The starting design was an antibody Fv directed at a general secretion pathway GspH domain-containing protein.

Target sequence: MGGMQLRSSGKEIANQLRMVRAQAIARGEAQRFVIEPQQHRWQGADGKAGDVSARLQLAFEGAAQLATAPGQGVIEFHPDGGSSGGRIRLQQGSAEWRIDVGWLTGEIRSGPWRGEP

Starting design: VH: EVQLVESGGGLVQPGGSLRLSCVASGLTFGNKVMSWVRQAPGKGLEWVSAIDELTDYTYYSDSVKGRFTISRDSSMNTLYLQMDSLRVEDTAVYFCARGTKYIYPYTGRPALYFEYWGQGTLVTVSS VL: QSVVTQPPSVSAAPGQKVTISCSGGSFNIGRSGVSWYQQLPGTAPKLLIYDDNKRPSGIPDRFSGSKSGTSATLDITGLQTGDEADYYCGTVQNTSNPFVFGGGTKLTVL

Predicted starting complex, target first:
Amino acid sequence: MGGMQLRSSGKEIANQLRMVRAQAIARGEAQRFVIEPQQHRWQGADGKAGDVSARLQLAFEGAAQLATAPGQGVIEFHPDGGSSGGRIRLQQGSAEWRIDVGWLTGEIRSGPWRGEP
Amino acid sequence: EVQLVESGGGLVQPGGSLRLSCVASGLTFGNKVMSWVRQAPGKGLEWVSAIDELTDYTYYSDSVKGRFTISRDSSMNTLYLQMDSLRVEDTAVYFCARGTKYIYPYTGRPALYFEYWGQGTLVTVSS
Amino acid sequence: QSVVTQPPSVSAAPGQKVTISCSGGSFNIGRSGVSWYQQLPGTAPKLLIYDDNKRPSGIPDRFSGSKSGTSATLDITGLQTGDEADYYCGTVQNTSNPFVFGGGTKLTVL
């Protein structure tokens, strides 16, 4: 049960990051994905917002200079598809899902951490 | 004080493999990358690969893509370069370097510069 | 061959000024921060300048960097015999090669 929420939330956030990146390219201007781990919410493309289950632990690691409030995580994408980069971690118990955005390239990777069989 | 010490260089035949290590100490927190930079005898500097200390996202030059793999120990003290399918033109001194990366907000202008360097380890690819 | 070019050599007498150029394009030097490195014979490179014109702690102000368009410049004034070294510029690219060094410039102090 918990593993389903972890995976579905992780995939949803990764998809929103891909949409924000696509918007930056299409509009020719910087676009931002915002996550607030303590409030279990995010804001993605076109101001769309979403919640993450309070049972999941969220963390963000990335460029602190982009945050406009304490505890806020920001990943910015640019018209060339590049990004400020960062990591979003979703945890429940010993299970973890990671989403990484590459600095400069804007490539988005999403999947379970310690997915050792 | 940040210190970087490379090891694992040596003589290897074309088509062979070699694994370089770089032990780091005195690291400070920040927007940092670990990188390999090489210098062939009598030639200039060539950037080879980098790994983001935060995300473990990896970057490769075209000259090594598909043949070299950068990685680091989860303890964050050791950087590796696995070099496979080695060629004579891979002969070089390989430096470990630590750099600062960022992208300026809104404009997306990138910067990367290498503040700390090891002394290098020699790799010779020859029959 | 590097997409960022430098003159292969420059020379000047002690006490004089030398200028080392670093020429590239709009997608590397023109868009990205430039850094400069000194490599004394038989040693590892050392950062002299970052982000076009900033000096790390411990680098004297007789080393200065600047950029105009797609060309960057390292100026060294008050040349000393100990400045005899190879000098490299470096910058980010927006291609499959994310970082590039210039070809290097050998400085001889006569």

All structures and binding outcomes were computed, and none was tested experimentally. Numbering is sequential along each chain. Binder residues are labelled heavy or light, and unlabelled residues belong to the target.

In CDR-H2, heavy L54 lay against target E61 and G62, heavy T55 against G86 and R87, and heavy Y57 against G102, E107 and R109. CDR-H3 gathered around target W103 and reached R32, L66 and E76, while heavy P110 and light V92 met L104. Each design below was made from, and compared with, the best so far (the incumbent).

## Design 1

Heavy T55R+K101N+G108Q replaced a threonine whose backbone hydrogen-bonded to R87, a lysine lying against W103 and a glycine grazing H78. The replacements left the predicted hold on the target far looser. No reliable pose emerged, so contacts could not explain the loss.

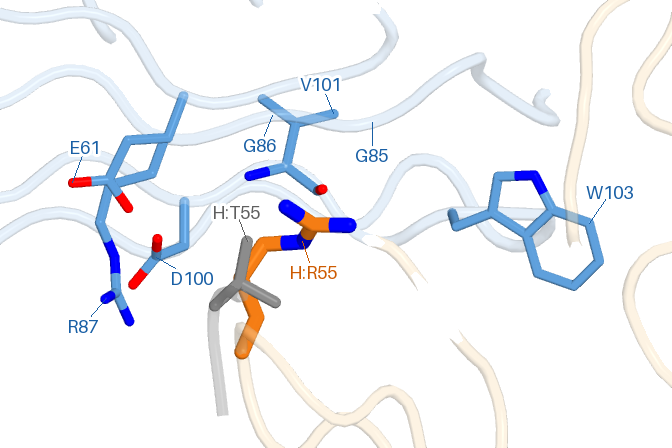
Heavy T55R near G86, R87 and D100, with the old side chain gray, the new one orange and target residues blue. The close-ups each come from a single predicted structure, whose polar contacts are dashed; a bond that most other predictions lack is treated as absent in the text.

## Design 2

Heavy Y57F + light T95E removed a hydroxyl from the tyrosine hydrogen-bonded to E107 and changed a threonine with no stable contact. The complex was predicted to form more readily, and this design became the incumbent. Heavy F57 lost the hydrogen bond but kept its neighbours and added D100 and V101, while light E95 reached T105. Heavy L54 took over contacts with G86 and R87. Broader ring packing may have helped, although neither replacement was tested alone.

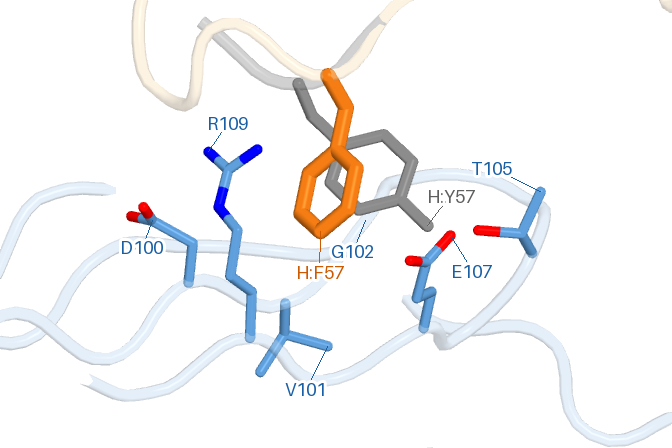
Heavy Y57F with D100, V101, G102, E107 and R109.

## Design 3

Heavy L54Y+Y59S altered the leucine resting on E61, G86 and R87 and the tyrosine hydrogen-bonded to the W103 backbone. Predicted affinity fell sharply. The binder shifted: heavy Y54 hydrogen-bonded to E61 and still touched R87 but lost its backbone bond there, and heavy S59 only brushed L104 and T105. The new ring may have fitted poorly, and serine was probably too short to reach W103.

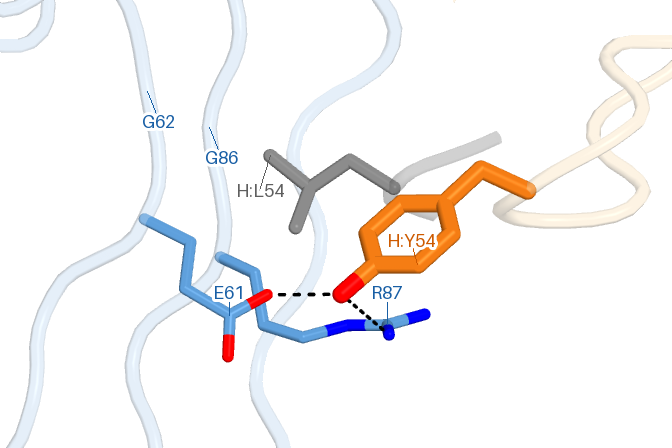
Heavy L54Y with E61, G62, G86 and R87.

## Design 4

Heavy F57I+Y59Q exchanged the ring spanning D100–G102, E107 and R109, along with the tyrosine bonded to W103. The modelled hold was looser. Heavy I57 retained only R109, and heavy Q59 merely grazed T105. A branched side chain apparently covered this strand surface less well than a flat ring, though the lost hydrogen bond may also have mattered.

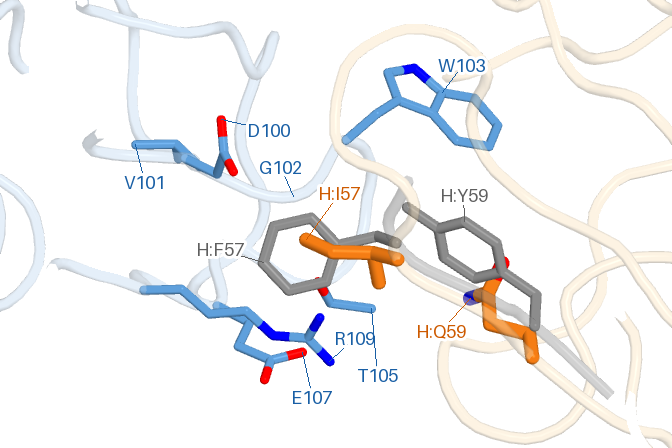
Heavy F57I+Y59Q with G102, W103, T105 and R109.

## Design 5

Heavy I103T+Y106G changed an isoleucine against W103 and a tyrosine that engaged R32 and, through its backbone, E76. The complex was expected to form about as readily, and the incumbent stayed. Heavy T103 hydrogen-bonded to W103 and touched S84, while heavy G106 lost R32 but kept the E76 bond. Either the ring was dispensable or the two changes offset each other.

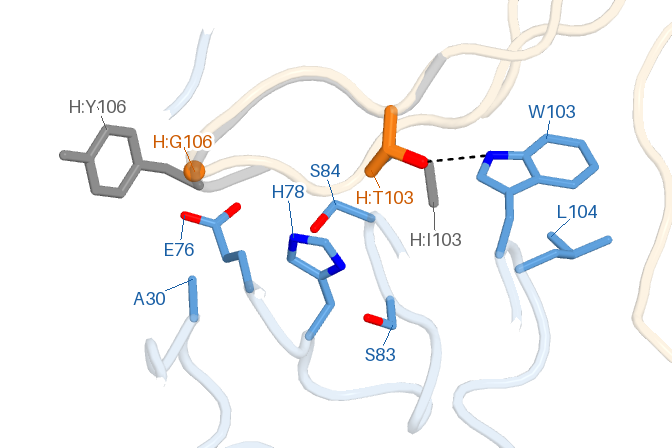
Heavy I103T+Y106G with E76, S84 and W103.

## Design 6

Heavy F57K+L112T put lysine in place of the ring over D100–G102 and shortened a leucine touching W103. Computed affinity dropped steeply, and the binder could not be placed reliably. Loss of nonpolar packing at either site was a plausible cause.

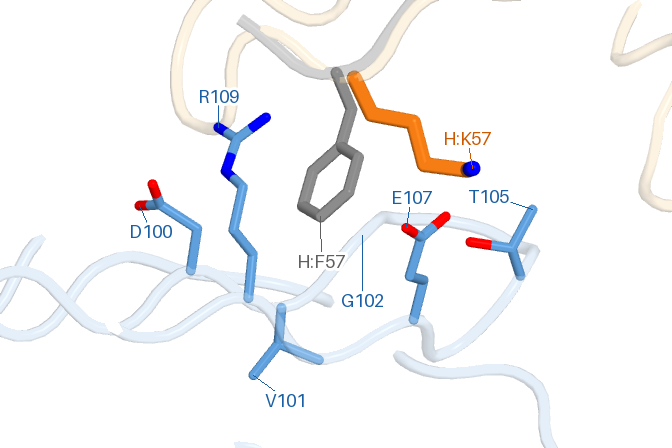
Heavy F57K laid onto the incumbent's pose, near D100, G102, E107 and R109.

## Design 7

Heavy F57R+G108L replaced the same ring and the glycine at the edge of H78. The predicted hold became much looser, with no dependable pose. Arginine may have been a poor substitute for the ring, or leucine may have strained a loop that relied on glycine's flexibility.

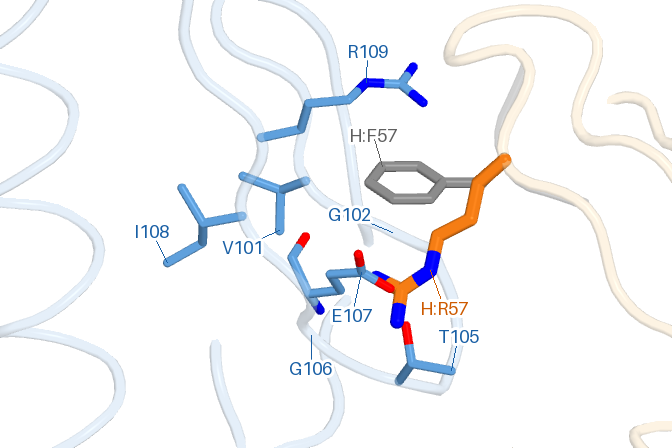
Heavy F57R laid onto the incumbent's pose, near G102, E107 and R109.

## Design 8

Heavy I103T + light Q93N changed the isoleucine against W103 and a glutamine without lasting contact. The modelled complex formed more readily, making this the incumbent. Heavy T103 hydrogen-bonded to W103, touched S84 and bonded through its backbone to Q65, which heavy P105 also reached. Light N93 made no stable contact, and light E95 lost T105. A small polar side chain seemed to suit the site beside W103, but an indirect contribution from light N93 remained possible.

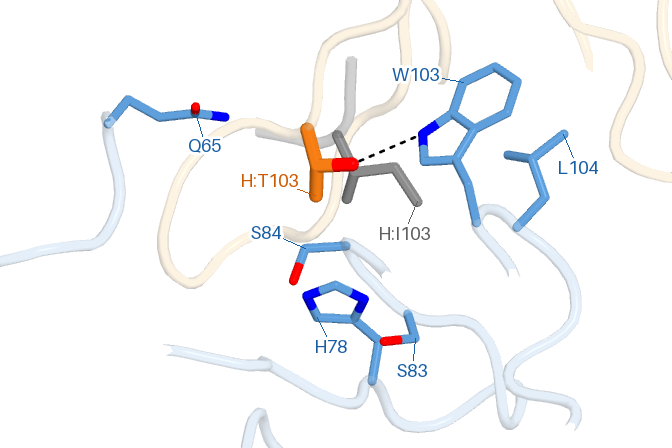
Heavy I103T with Q65, S84 and W103.

## Design 9

Heavy D52E+Y102R + light R31N altered an aspartate grazing W103, a tyrosine on Q65 and an arginine salt-bridged to D80. Predicted affinity fell. Heavy E52 and heavy R102 both gained hydrogen bonds to W103, but the salt bridge disappeared, as did packing on Q65. Those losses presumably outweighed the new bonds.

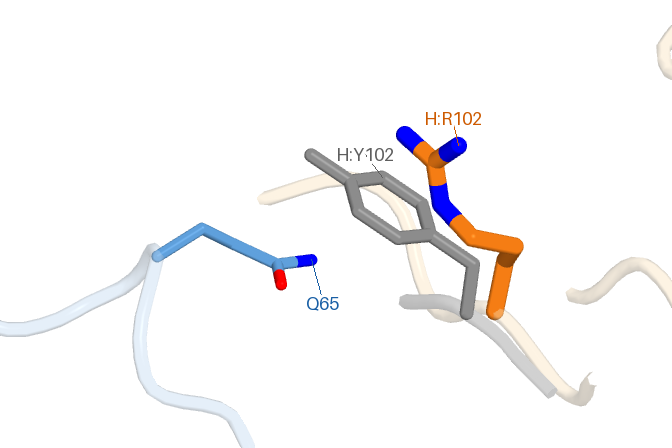
Heavy Y102R with Q65.

## Design 10

Heavy L54D+P105Y replaced the leucine on E61, G86 and R87 and the proline on Q65 and L66. This left the computed hold far looser. The pose moved, neither new residue kept a steady contact, and heavy T103 lost its bond to W103. Repulsion between aspartate and E61, or loss of proline's rigidity, could have been responsible.

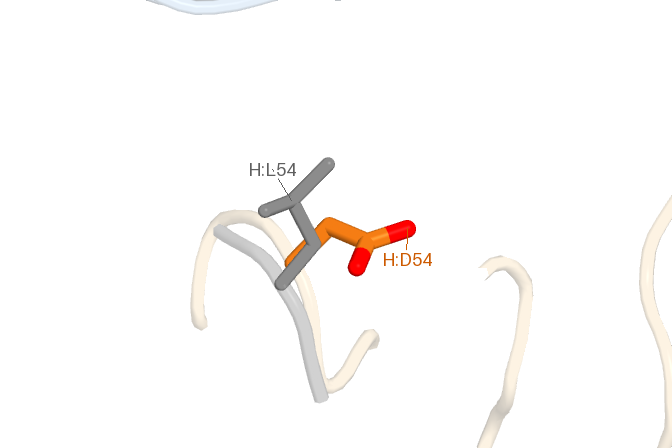
Heavy L54D, with the incumbent laid onto the new pose and no target residue close enough to draw.

## Design 11

Heavy T55I+Y106N changed the threonine now against D100 and the tyrosine contacting R32 and E76. The complex was predicted to form much less readily. Heavy I55 kept D100 and engaged R87, but heavy L54 lost its packing and heavy N106 had no stable partner. Isoleucine may have displaced its neighbour, and the E76 bond that glycine had preserved was gone.

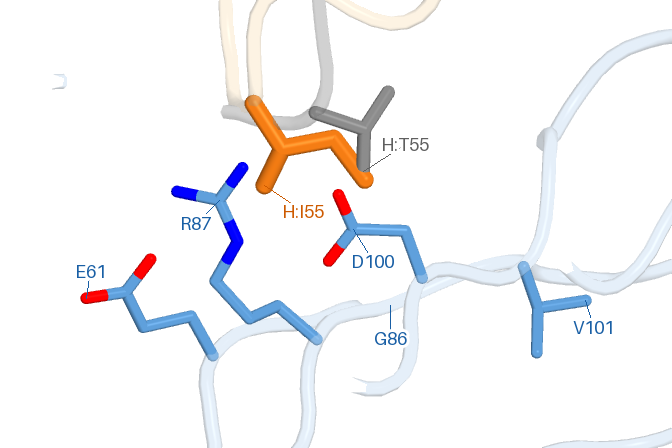
Heavy T55I with E61, G86, R87 and D100.

## Design 12

Heavy T55H+F57E replaced two residues touching D100, the second also covering V101, G102, E107 and R109. Modelled affinity fell greatly, and no trustworthy pose remained. Trading the ring for a negative charge near D100 and E107 was a likely liability, though histidine's share was unknown.

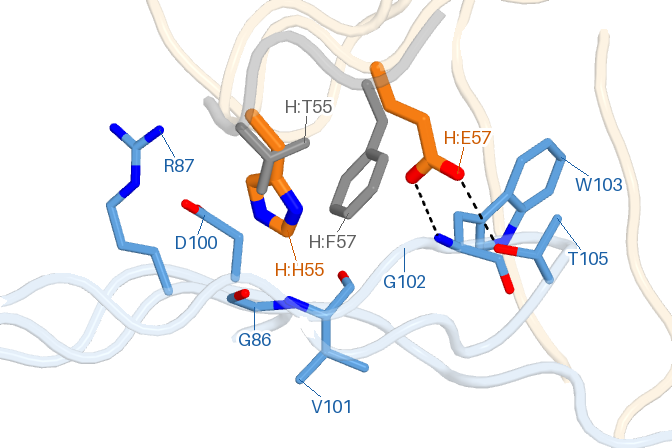
Heavy T55H+F57E with R87, D100, V101 and G102.

## Design 13

Heavy L54E+Y102I+Y106E changed the leucine beside E61 and R87, the tyrosine on Q65 and the tyrosine at R32 and E76. The expected hold was far looser. With no reliable pose the cause stayed unresolved, although an acid near E61 was again suspect.

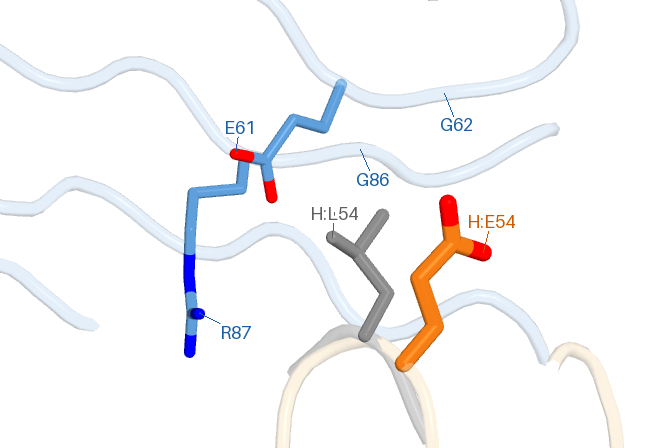
Heavy L54E with E61, G62, G86 and R87.

## Design 14

Heavy F57R+A111R substituted arginines for the ring over D100–G102 and an alanine skimming W103. The computed complex formed far less readily and had no settled pose. Both designs carrying heavy F57R had now fared badly, which implicated it without isolating it.

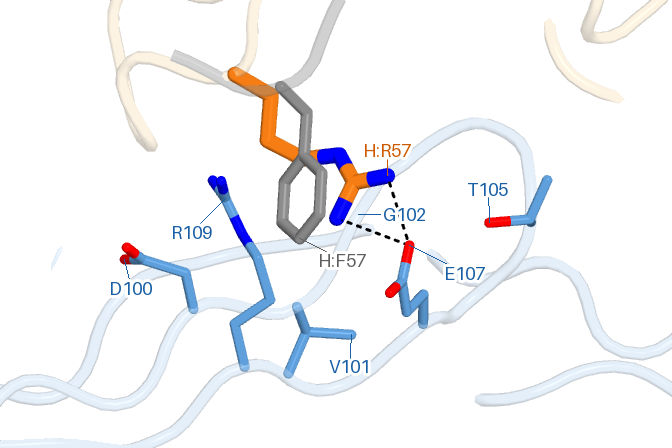
Heavy F57R with D100, G102, E107 and R109.

## Design 15

Heavy G30S + light G33A+P98M changed two glycines lacking stable contacts and a proline grazing L104. Predicted affinity rose, and this design became the incumbent. Heavy S30 only brushed E61 and G62, and neither new light residue touched the target steadily, but light N97 now lay against L104 and T105. The benefit may have been indirect, arising through loop shape.

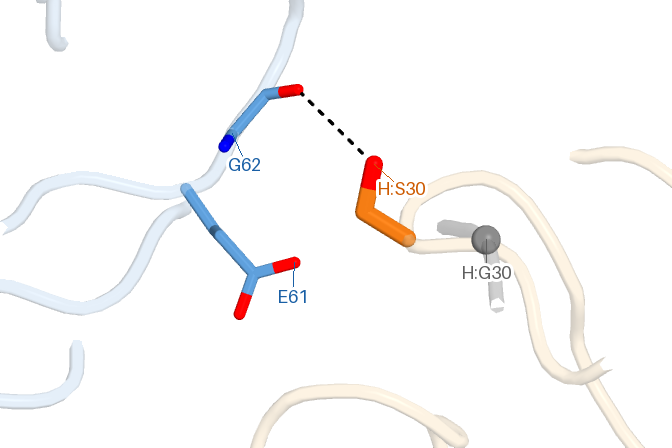
Heavy G30S with E61 and G62.

## Design 16

Heavy Y102T+Y106R + light N97T replaced the tyrosine on Q65, the tyrosine now at A30 and E76, and the asparagine on L104 and T105. The modelled hold loosened. Heavy T102 made a backbone hydrogen bond to W103, while the other two residues had no lasting contacts. As in design 9, extra bonding to W103 apparently did not make up for losses elsewhere.

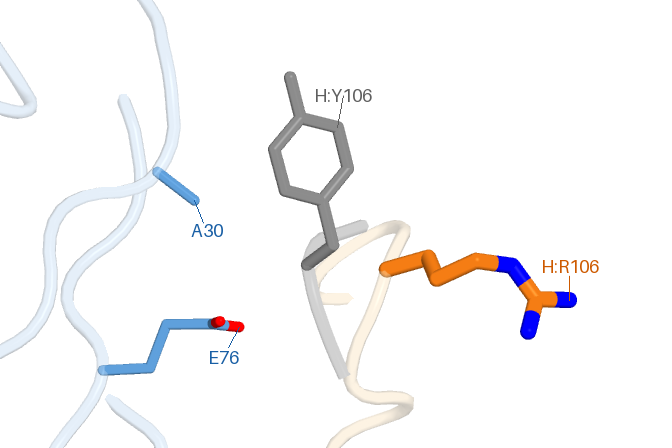
Heavy Y106R with A30 and E76.

## Design 17

Heavy L54D+F57L changed the leucine on E61, G86 and R87 and the ring across D100–G102, E107 and R109. The complex was predicted to form far less readily, and no credible pose was obtained. Weakening both CDR-H2 packing sites at once was the probable reason.

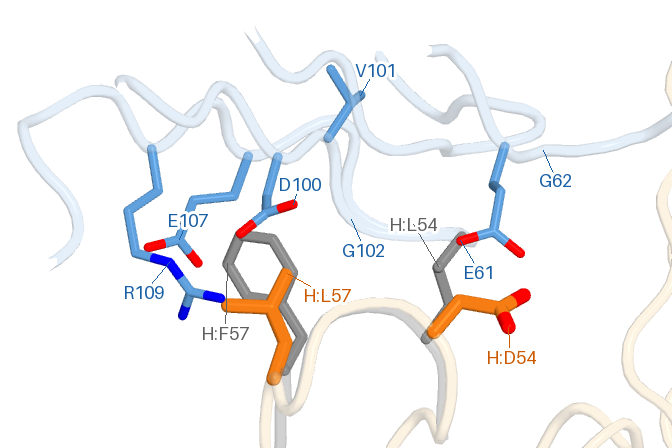
Heavy L54D+F57L laid onto the incumbent's pose, near E61, D100, G102 and R109.

## Final design and target preferences

Design 15 was the best overall, with a confidently modelled interface and far better predicted binding than the start. It carried heavy G30S+Y57F+I103T and light G33A+Q93N+T95E+P98M.

Final sequence: VH: EVQLVESGGGLVQPGGSLRLSCVASGLTFSNKVMSWVRQAPGKGLEWVSAIDELTDFTYYSDSVKGRFTISRDSSMNTLYLQMDSLRVEDTAVYFCARGTKYTYPYTGRPALYFEYWGQGTLVTVSS VL: QSVVTQPPSVSAAPGQKVTISCSGGSFNIGRSAVSWYQQLPGTAPKLLIYDDNKRPSGIPDRFSGSKSGTSATLDITGLQTGDEADYYCGTVNNESNMFVFGGGTKLTVL

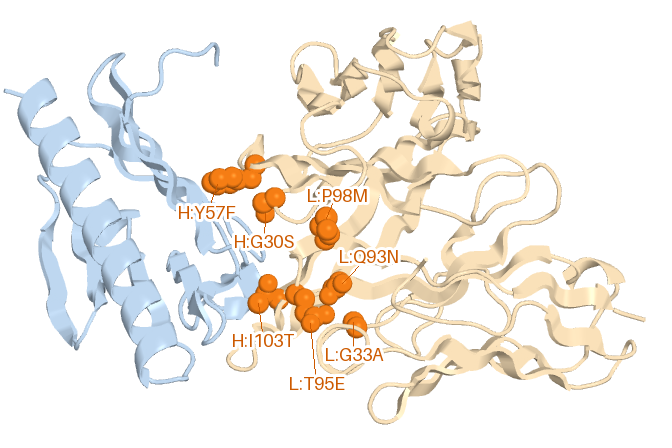
The final complex, with the target pale blue, the binder pale orange and side chains differing from the start as orange spheres.

Because every design combined replacements, preferences at single positions remained inferences. Along the target's strands, the predictions favored leucine at heavy 54 against E61, G86 and R87, a small threonine at heavy 55, and a flat phenylalanine ring at heavy 57. Around W103, they favored tyrosine at heavy 59 and threonine at heavy 103 for hydrogen bonding, with heavy K101 and heavy L112 supplying packing. Target L104 was covered by heavy P110, light V92 and light N97, and Q65 by heavy Y102 and heavy P105. At heavy 106, the backbone bond to E76 seemed to matter more than the ring.

The predictions disfavored acidic residues or tyrosine at heavy 54, larger side chains at heavy 55, and charged or aliphatic ones at heavy 57. They also went against shortening heavy 59, and against giving up contacts with Q65, E76 or D80 in exchange for further hydrogen bonds to W103.